Scientist: The target is a histidine phosphatase family protein from a Gammaproteobacteria bacterium.

Target sequence: MKHKLLWIIRHGHAANSLDIPDFERPLSEKGQEQALRVGRCIHSATGAPEFILTSSAPRATATAKLLARESYIVVEQQEHLYLATVDELLVAARAIPCDIRSAAVVGHNPGITRLANLLADQTKYQLPPLGAVCFCTTHPWEDIGLSPLRVLRFISPNEDTA

The starting binder, a 66-residue miniprotein: SRLIRYFERVKEFLKEYDEDDYSDFLALLERFKRKPTEKSAEQLFNLIKMIRRKHGKKFIKYMSRN

Computed backbone of the complex, before any changes:
């Protein structure tokens, strides 16, 4: 049985209170630490992504690049994924090349959280920065979102220290 | 507008109590102000639903003060 893995990931903590356009806000040092920690967890799992689809916002691309520590991981940026809706995220996920067996989508709230809940067919996630949910399916990428996927793993950085 | 004032109040809450969601909300609010559509308002309301779920009574109490 051929399985596909789909990781739904919110970008890491971004620098706040900068006098620059929101799109340009960079990943913070805290966000970099979160990405490294979550990246270690993802790469120790049996289904580390080989393809990462990300919003082109610098905080998201930096997250994706830190997660893609391995040279064989392709990082693809798309401008329309910046603050994307669930529907826009689904369109992008459905276009993942058919030969990819494990992929990640790095995006923004609320869309990225809503995508995770849609795929789980329950309202149970409120993704924090670098929160990640791994889903499993035997369906082709083009059918993502037509039926619920099985949740394999939820990873979050231990940054919810309140 | 009343709607804009409501969103500004949510922004103030997030700035003080939830930096993780503050920046996404701010960006969506600026998008809505430039082009107020049903779609852009819906994105803000979806994030507010998440915020309300996350913060519970603290959020409700904050939004009811004057």
């Amino acid at each position: 049985m051929k399985h596909k893995l789909l990781w739904i990931i919110r970008h890491g903590h971004a620098a706040n209170s900068l006098d620059i356009p929101d799109f340009e806000r960079p990943l913070s040092e805290k966000g970099q630490e979160q990405a490294l920690r979550v990246g270690r967890c993802i790469h120790s799992a049996t289904g580390a992504p080989e393809f990462i689809l990300t919003s082109s916002a610098p905080r998201a691309t930096a997250t994706a690049k830190l997660l893609a520590r391995e040279s064989y991981i392709v990082v693809e940026q798309q401008e329309h994924l910046y603050l994307a809706t669930v529907d826009e995220l689904l369109v992008a996920a459905r276009a993942i090349p058919c030969d990819i067996r494990s992929a990640a989508v790095v995006g923004h709230n609320p869309g990225i959280t809503r995508l995770a809940n849609l795929l789980a067919d329950q309202t149970k996630y409120q993704l924090p920065p670098l929160g990640a949910v791994c889903f499993c399916t035997t369906h082709p990428w083009e059918d993502i979102g037509l039926s619920p996927l099985r949740v394999l793993r939820f990873i979050s950085p231990n940054e919810d220290t309140a | 507008s009343r709607l804009i004032r409501y969103f500004e109040r949510v922004k103030e809450f997030l700035k003080e109590y939830d930096e993780d969601d503050y920046s996404d909300f701010l960006a969506l609010l600026e998008r809505f102000k430039r082009k107020p559509t049903e779609k852009s308002a819906e994105q803000l309301f979806n994030l507010i639903k998440m915020i309300r779920r996350k913060h519970g009574k603290k959020f409700i109490k904050y939004m009811s003060r004057n």

How does it sit?

Colleague: Every structure and binding effect here is computed, not measured. The binder's loop residues Glu19 and Asp20 meet the target's His13 and Arg10. In its second helix, Asp21 and Asp24 pair with target arginines, while Leu28 and Arg31 reach target Leu83. Its third helix lies across the target's Thr85, Pro110 and Arg114.

Scientist: The first candidate makes two binder changes, Glu19Gln and Ser23Glu. The old residues hydrogen-bond to the target's His13 and Arg25, respectively.

Colleague: The predicted effect is strongly negative. No reliable binding pose emerges, so neither change can be singled out.

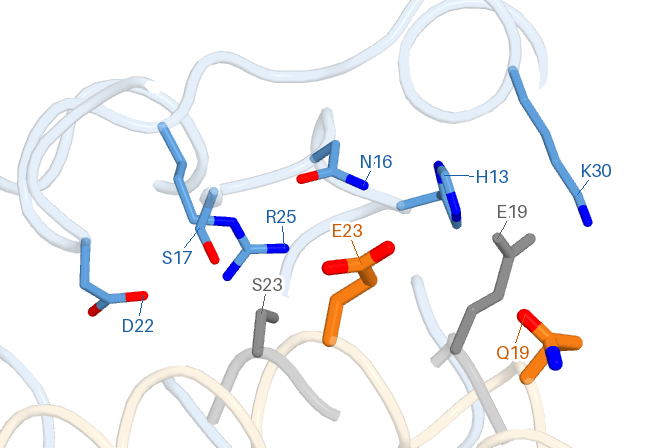
Ser23Glu and Glu19Gln near target His13 and Arg25, with old side chains gray, new ones orange and target residues blue. Dashes in these pictures mark polar contacts in a single prediction; the text goes by what most predictions agree on, which may be fewer bonds.

Scientist: What about Asp20Gly? The aspartate's backbone hydrogen-bonds to target Arg10, and the residue rests against target Pro129.

Colleague: Predicted affinity falls sharply, and the binder's placement becomes uncertain. Glycine could still make the backbone bond, so lost packing or a floppier loop may be responsible.

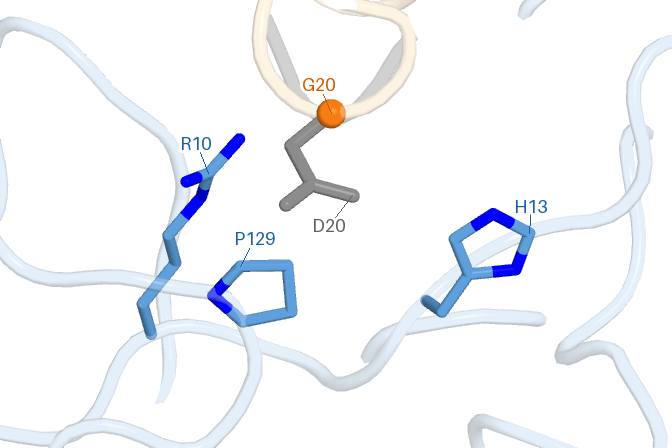
Asp20Gly with target Arg10, His13 and Pro129.

Scientist: And Glu19Pro with Asp21Asn? Glu19 lies against target His13, and Asp21 forms a salt bridge with target Arg10.

Colleague: A large predicted loss, again without a dependable pose. Two negative charges disappear beside a basic patch, and proline may also distort the loop.

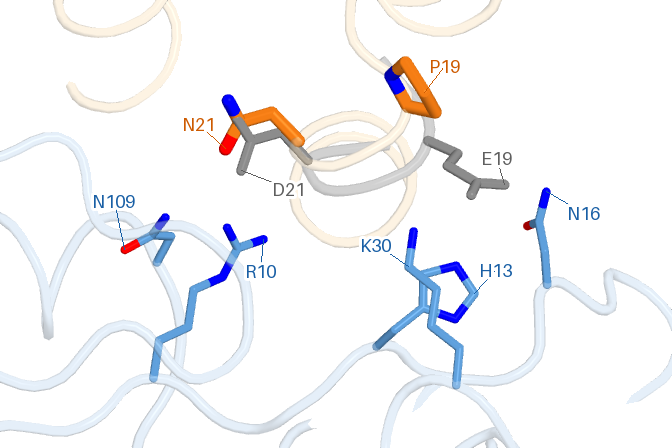
Asp21Asn and Glu19Pro near target Arg10 and His13.

Scientist: Take Asp24Thr with Arg31Asn. Asp24 bridges the target's Arg10 and Arg59 and bonds to its Asn109 backbone. Arg31 bonds to the target backbone at Tyr82 and Leu83.

Colleague: The pair is predicted to be very damaging. Thr24 only grazes the target, and Asn31 makes no lasting contact. Threonine lacks the charge and asparagine the reach, so both anchors probably fail.

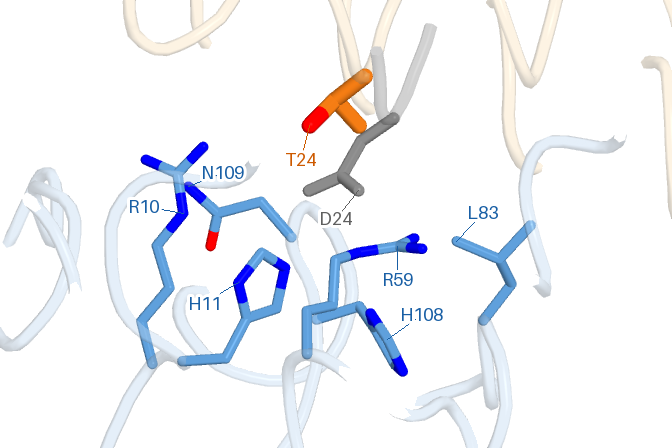
Asp24Thr among target Arg10, Arg59 and Asn109.

Scientist: How about Asp20Asn and Leu28Gln? Asp20 sits by the target's Arg10 and Pro129, and Leu28 against its Leu83 and Pro110.

Colleague: Predicted affinity drops steeply, leaving no trustworthy pose. Either the missing charge or a polar amide on a hydrophobic patch could be to blame.

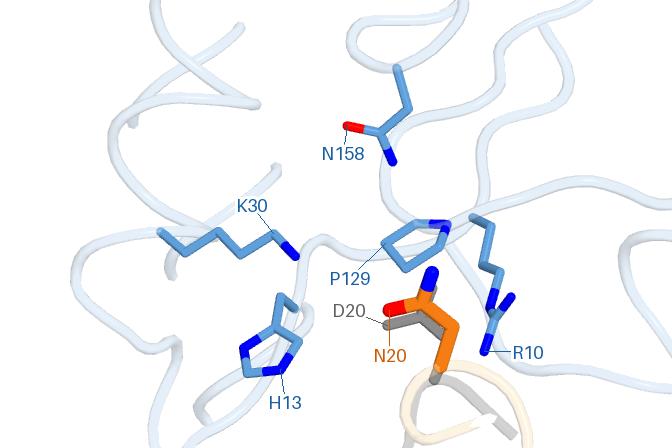
Asp20Asn near target Arg10, Lys30 and Pro129.

Scientist: Suppose Glu19Ser comes alone, replacing the glutamate on target His13.

Colleague: That brings a large predicted loss. Serine hardly reaches the histidine, suggesting that glutamate's length, charge or both matter.

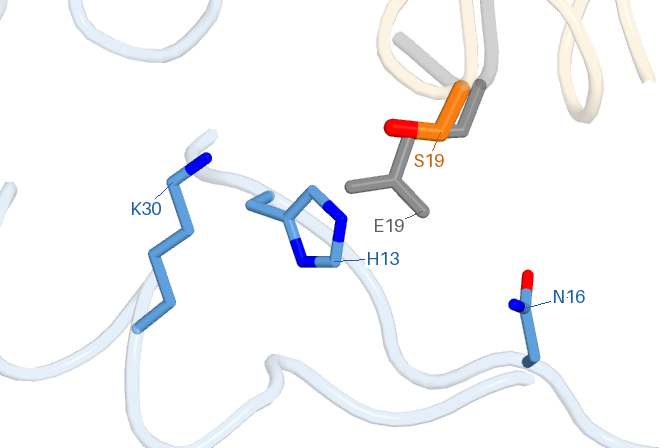
Glu19Ser with target His13, Asn16 and Lys30.

Scientist: And Asp24Gln alone, at the residue between the target's Arg10 and Arg59?

Colleague: The predicted effect is heavily negative, with no convincing pose. Glutamine, like threonine, is neutral, so this pocket probably needs a negative charge.

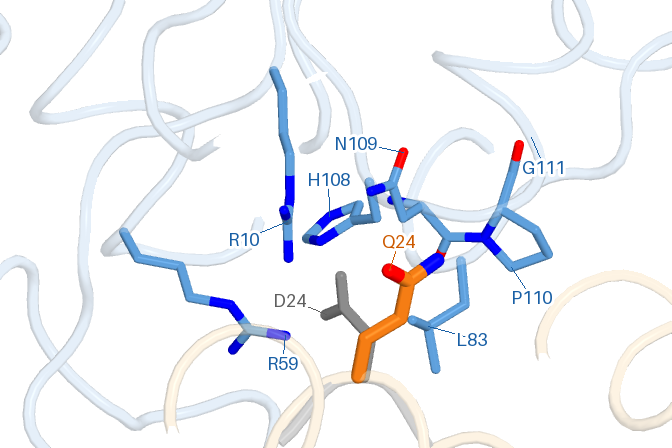
Asp24Gln, laid onto the earlier design's pose, with target Arg10, Arg59 and Asn109.

Scientist: Next are Lys11Phe and Arg53Leu. Lys11, in the first helix, has no regular target contact. Arg53, in the third, leans on target Gln126.

Colleague: Predicted affinity rises, and this candidate replaces the start as the current lead. Phe11 stays off the target, while Leu53 skims its Thr123 and Gln126. The binder's Glu19, Tyr22 and Ser23 shift onto target Asn16, giving up contacts with His13 and Arg25. Shedding two positive charges may suit this basic site, but the contacts offer no clear explanation.

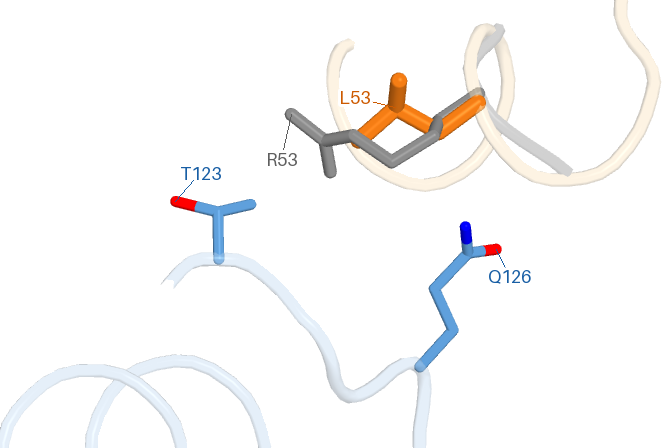
Arg53Leu beside target Thr123 and Gln126.

Scientist: On that lead, what do Asp20Tyr and Leu47Phe do? Asp20 touches the target's Arg10 and Pro129, and Leu47, in the third helix, its Pro110.

Colleague: They are predicted to be highly damaging. Tyr20 keeps those contacts and adds target His13 and Lys30, while Phe47 adds target Asn109. Lost charge or excess bulk may outweigh the extra contacts.

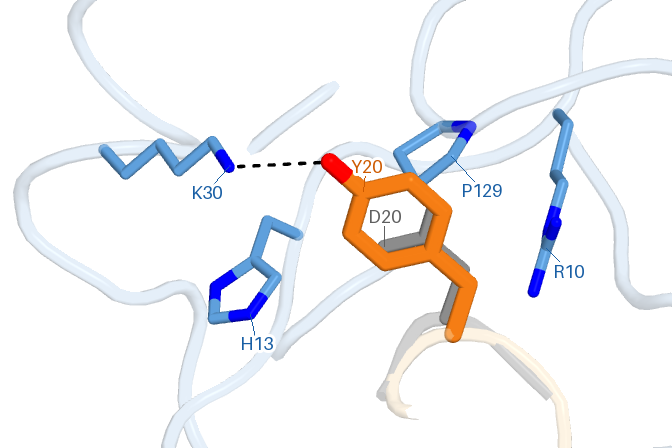
Asp20Tyr with target Arg10, His13, Lys30 and Pro129.

Scientist: Consider Ala27Gly with Asn46Asp. Ala27 rests on target Asp22. Asn46 lies on target Pro110 and hydrogen-bonds to target Arg114.

Colleague: A predicted gain, and both changes join the current lead. Asp46 turns the hydrogen bond into a salt bridge. Gly27 makes only light contact, and the binder's Asp24 no longer sits close to the like-charged target Asp22. Both effects could help. Binder Glu19 also regains its bond to target His13.

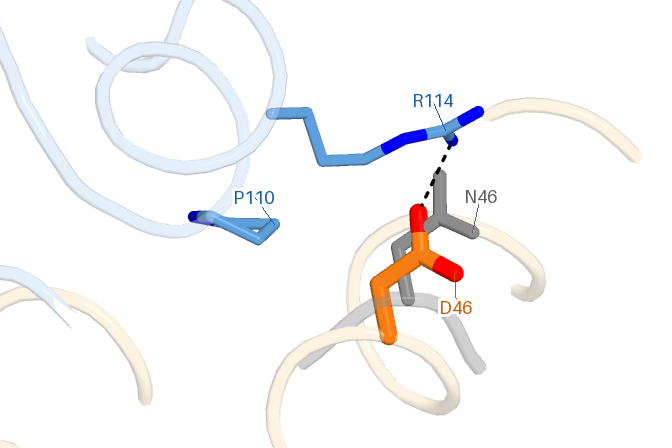
Asn46Asp with target Pro110 and Arg114.

Scientist: What of Lys15Trp and Ser23Trp? Lys15 brushes target Leu18, and Ser23 now hydrogen-bonds to target Arg25 again.

Colleague: Predicted affinity falls a long way. Trp15 finds no stable partner. Trp23 lies against the target's Asn16 and Leu18, which binder Tyr22 loses, and Glu19's bond to target His13 goes too. The large ring may displace its neighbours.

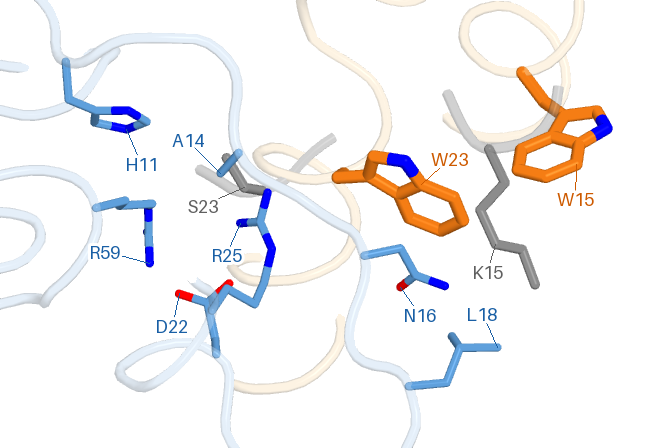
Ser23Trp and Lys15Trp near target Asn16, Leu18 and Arg25.

Scientist: Then Glu19Ala with Glu30Asp? Glu19 bonds to target His13, and the binder's Glu30 lies against target Asp22.

Colleague: The predicted effect is negative. Both shorter side chains scarcely touch their partners, so lost reach is a likely cause.

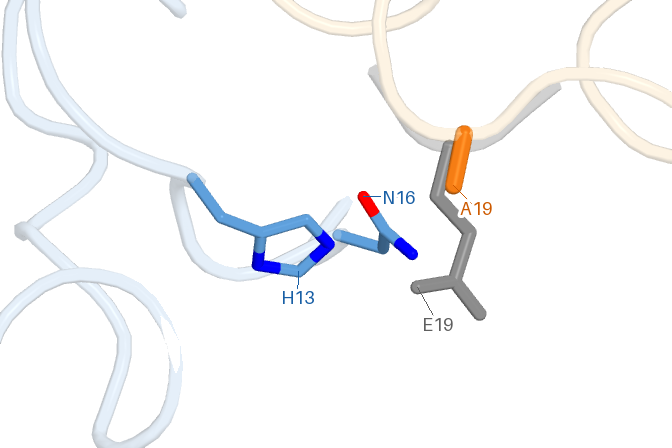
Glu19Ala with target His13 and Asn16.

Scientist: How does Ser23Pro fare, replacing the serine that bonds to target Arg25?

Colleague: It is predicted to be advantageous and enters the current lead. Proline nestles against the target's Ala14 and Arg25, although binder Tyr22 loses some packing. Proline often suits a helix's first turn, so it may steady this segment while fitting compactly against the target.

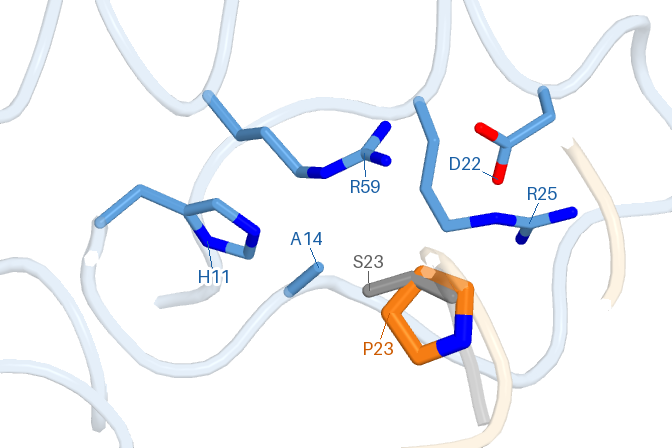
Ser23Pro with target Ala14 and Arg25.

Scientist: Now Gln43Met with Leu47Trp. Gln43 bonds to the backbone of target Leu83 and rests on target Thr85. Leu47 covers target Pro110.

Colleague: This gives a predicted loss. Met43 touches the target's Thr85 and Pro110 but cannot keep the hydrogen bond, and Trp47 spreads onto its Asn109. The binder's loop loses its hold on target His13 and Asp20's bond to Arg10, perhaps because the added bulk shifts the binder.

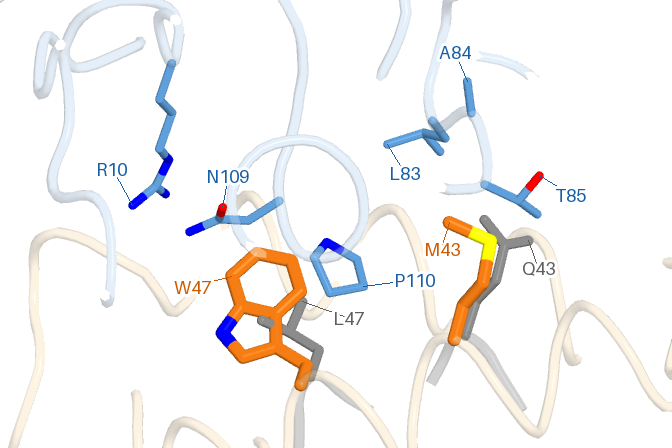
Gln43Met and Leu47Trp near target Leu83, Thr85, Asn109 and Pro110.

Scientist: What about Lys54Ser, where the lysine just grazes target Gln126?

Colleague: It is predicted to be tolerated, with no real gain, so the lead stands. Serine hydrogen-bonds to Gln126, but a bond at the interface's edge may do little more than replace one to water.

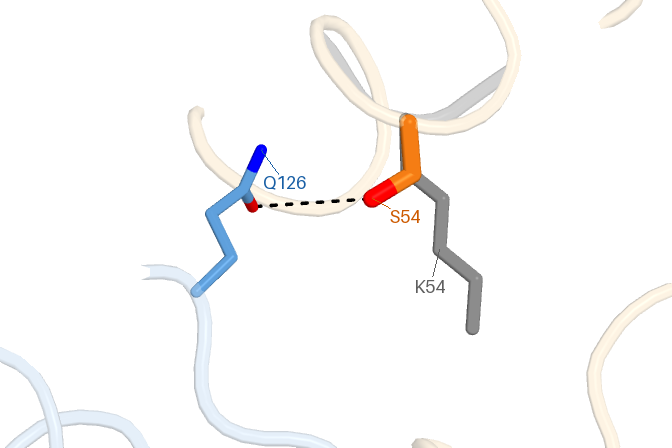
Lys54Ser beside target Gln126.

Scientist: And Glu30Asn with Leu47Phe? Glu30 bonds to the backbone of target Asp22, and Leu47 sits on target Pro110.

Colleague: The predicted loss is large. Asn30 loses contact, Phe47 extends to target Asn109, and binder Glu19 leaves target His13. Every candidate with an aromatic at 47 has fared worse, which suggests crowding, though each carries a second change.

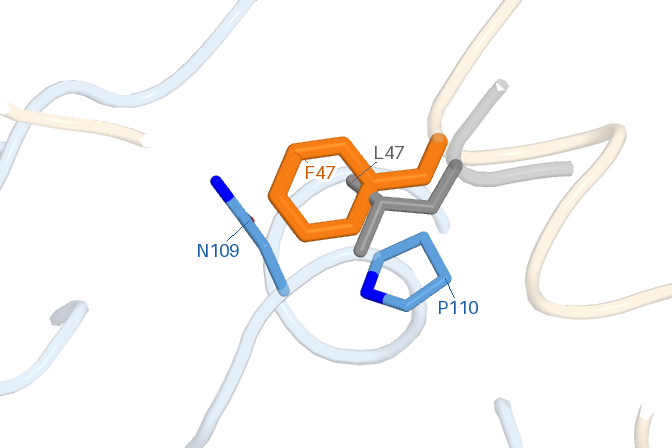
Leu47Phe with target Asn109 and Pro110.

Scientist: Suppose Lys39Thr accompanies Lys54Ser. Lys39 rests on target Thr85 and forms a salt bridge with target Glu88, while Lys54 brushes target Gln126.

Colleague: Predicted affinity holds about level, and neither change is kept. Thr39 loses the bridge, and Ser54 again bonds to Gln126. Since Lys54Ser alone is neutral, the bridge seems dispensable, though slightly broader packing by the binder's Gln43 and Leu47 may compensate.

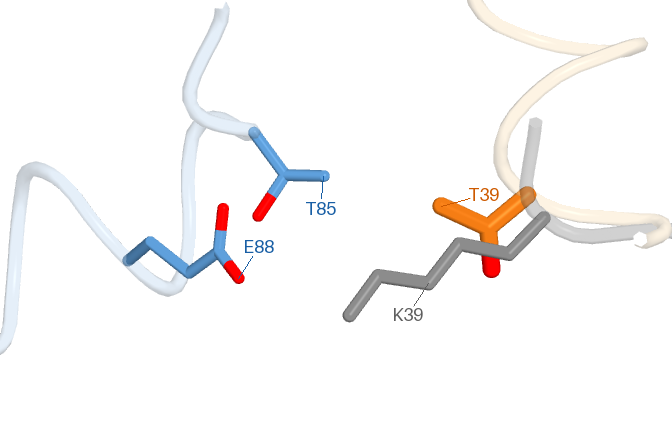
Lys39Thr with target Thr85 and Glu88.

Scientist: What about Asp20Tyr with Gln43Tyr? Asp20 meets the target's Arg10 and Pro129, and Gln43 its Leu83 backbone and Thr85.

Colleague: The predicted effect is strongly negative. Tyr20 again adds the target's His13 and Lys30. Tyr43 reaches its Pro110 and bonds to the Val86 backbone instead of Leu83. As before, more contacts are no guarantee. Every replacement for Asp20 is uncharged and comes with a loss, so its charge may matter.

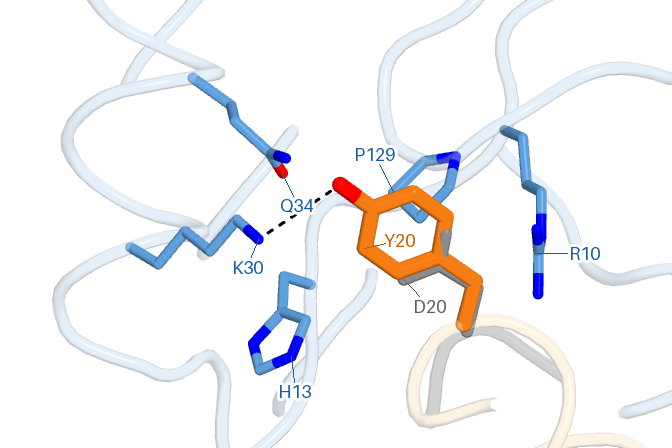
Asp20Tyr with target Arg10, His13, Lys30 and Pro129.

Scientist: Which design is best overall?

Colleague: The lead carrying Lys11Phe, Ser23Pro, Ala27Gly, Asn46Asp and Arg53Leu, a large predicted gain over the start with a confidently modelled interface.

Its sequence is: SRLIRYFERVFEFLKEYDEDDYPDFLGLLERFKRKPTEKSAEQLFDLIKMIRLKHGKKFIKYMSRN

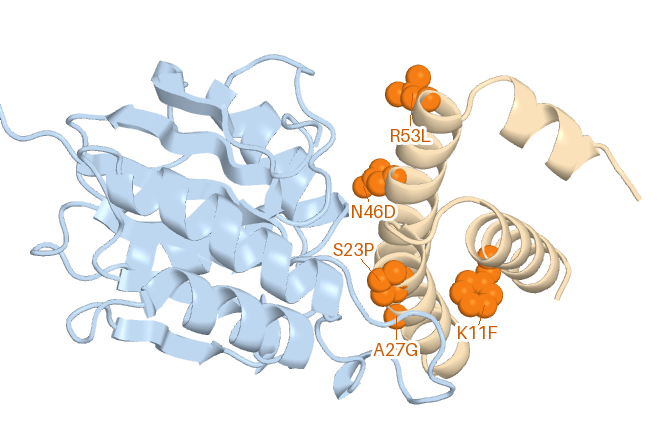
The whole final complex, with the target pale blue, the binder pale orange and side chains that differ from the start as orange spheres.

Scientist: So what does this target want from a binder?

Colleague: The predictions favor an acidic cluster facing its basic pocket. The binder's Asp24 pairs with the target's Arg10 and Arg59, Asp21 with Arg10, and Glu19 with His13 and Lys30, while Asp20 supports the loop. Single changes at 19, 20 and 24 all bring large predicted losses, and proline at 23 brings a gain on its own.

Around that core, the favored binder has Leu28, Leu47 and Met50 covering the target's Leu83 and Pro110, and long polar Glu30, Arg31 and Gln43 reaching its backbone. Asp46 faces target Arg114. Evidence for these is less direct, coming from paired changes or contacts alone. Positions 39 and 54 look flexible.

The predictions argue against neutralizing or shortening the acidic cluster, and against bulky aromatics at 20, 23, 43 and 47, even where they add contacts.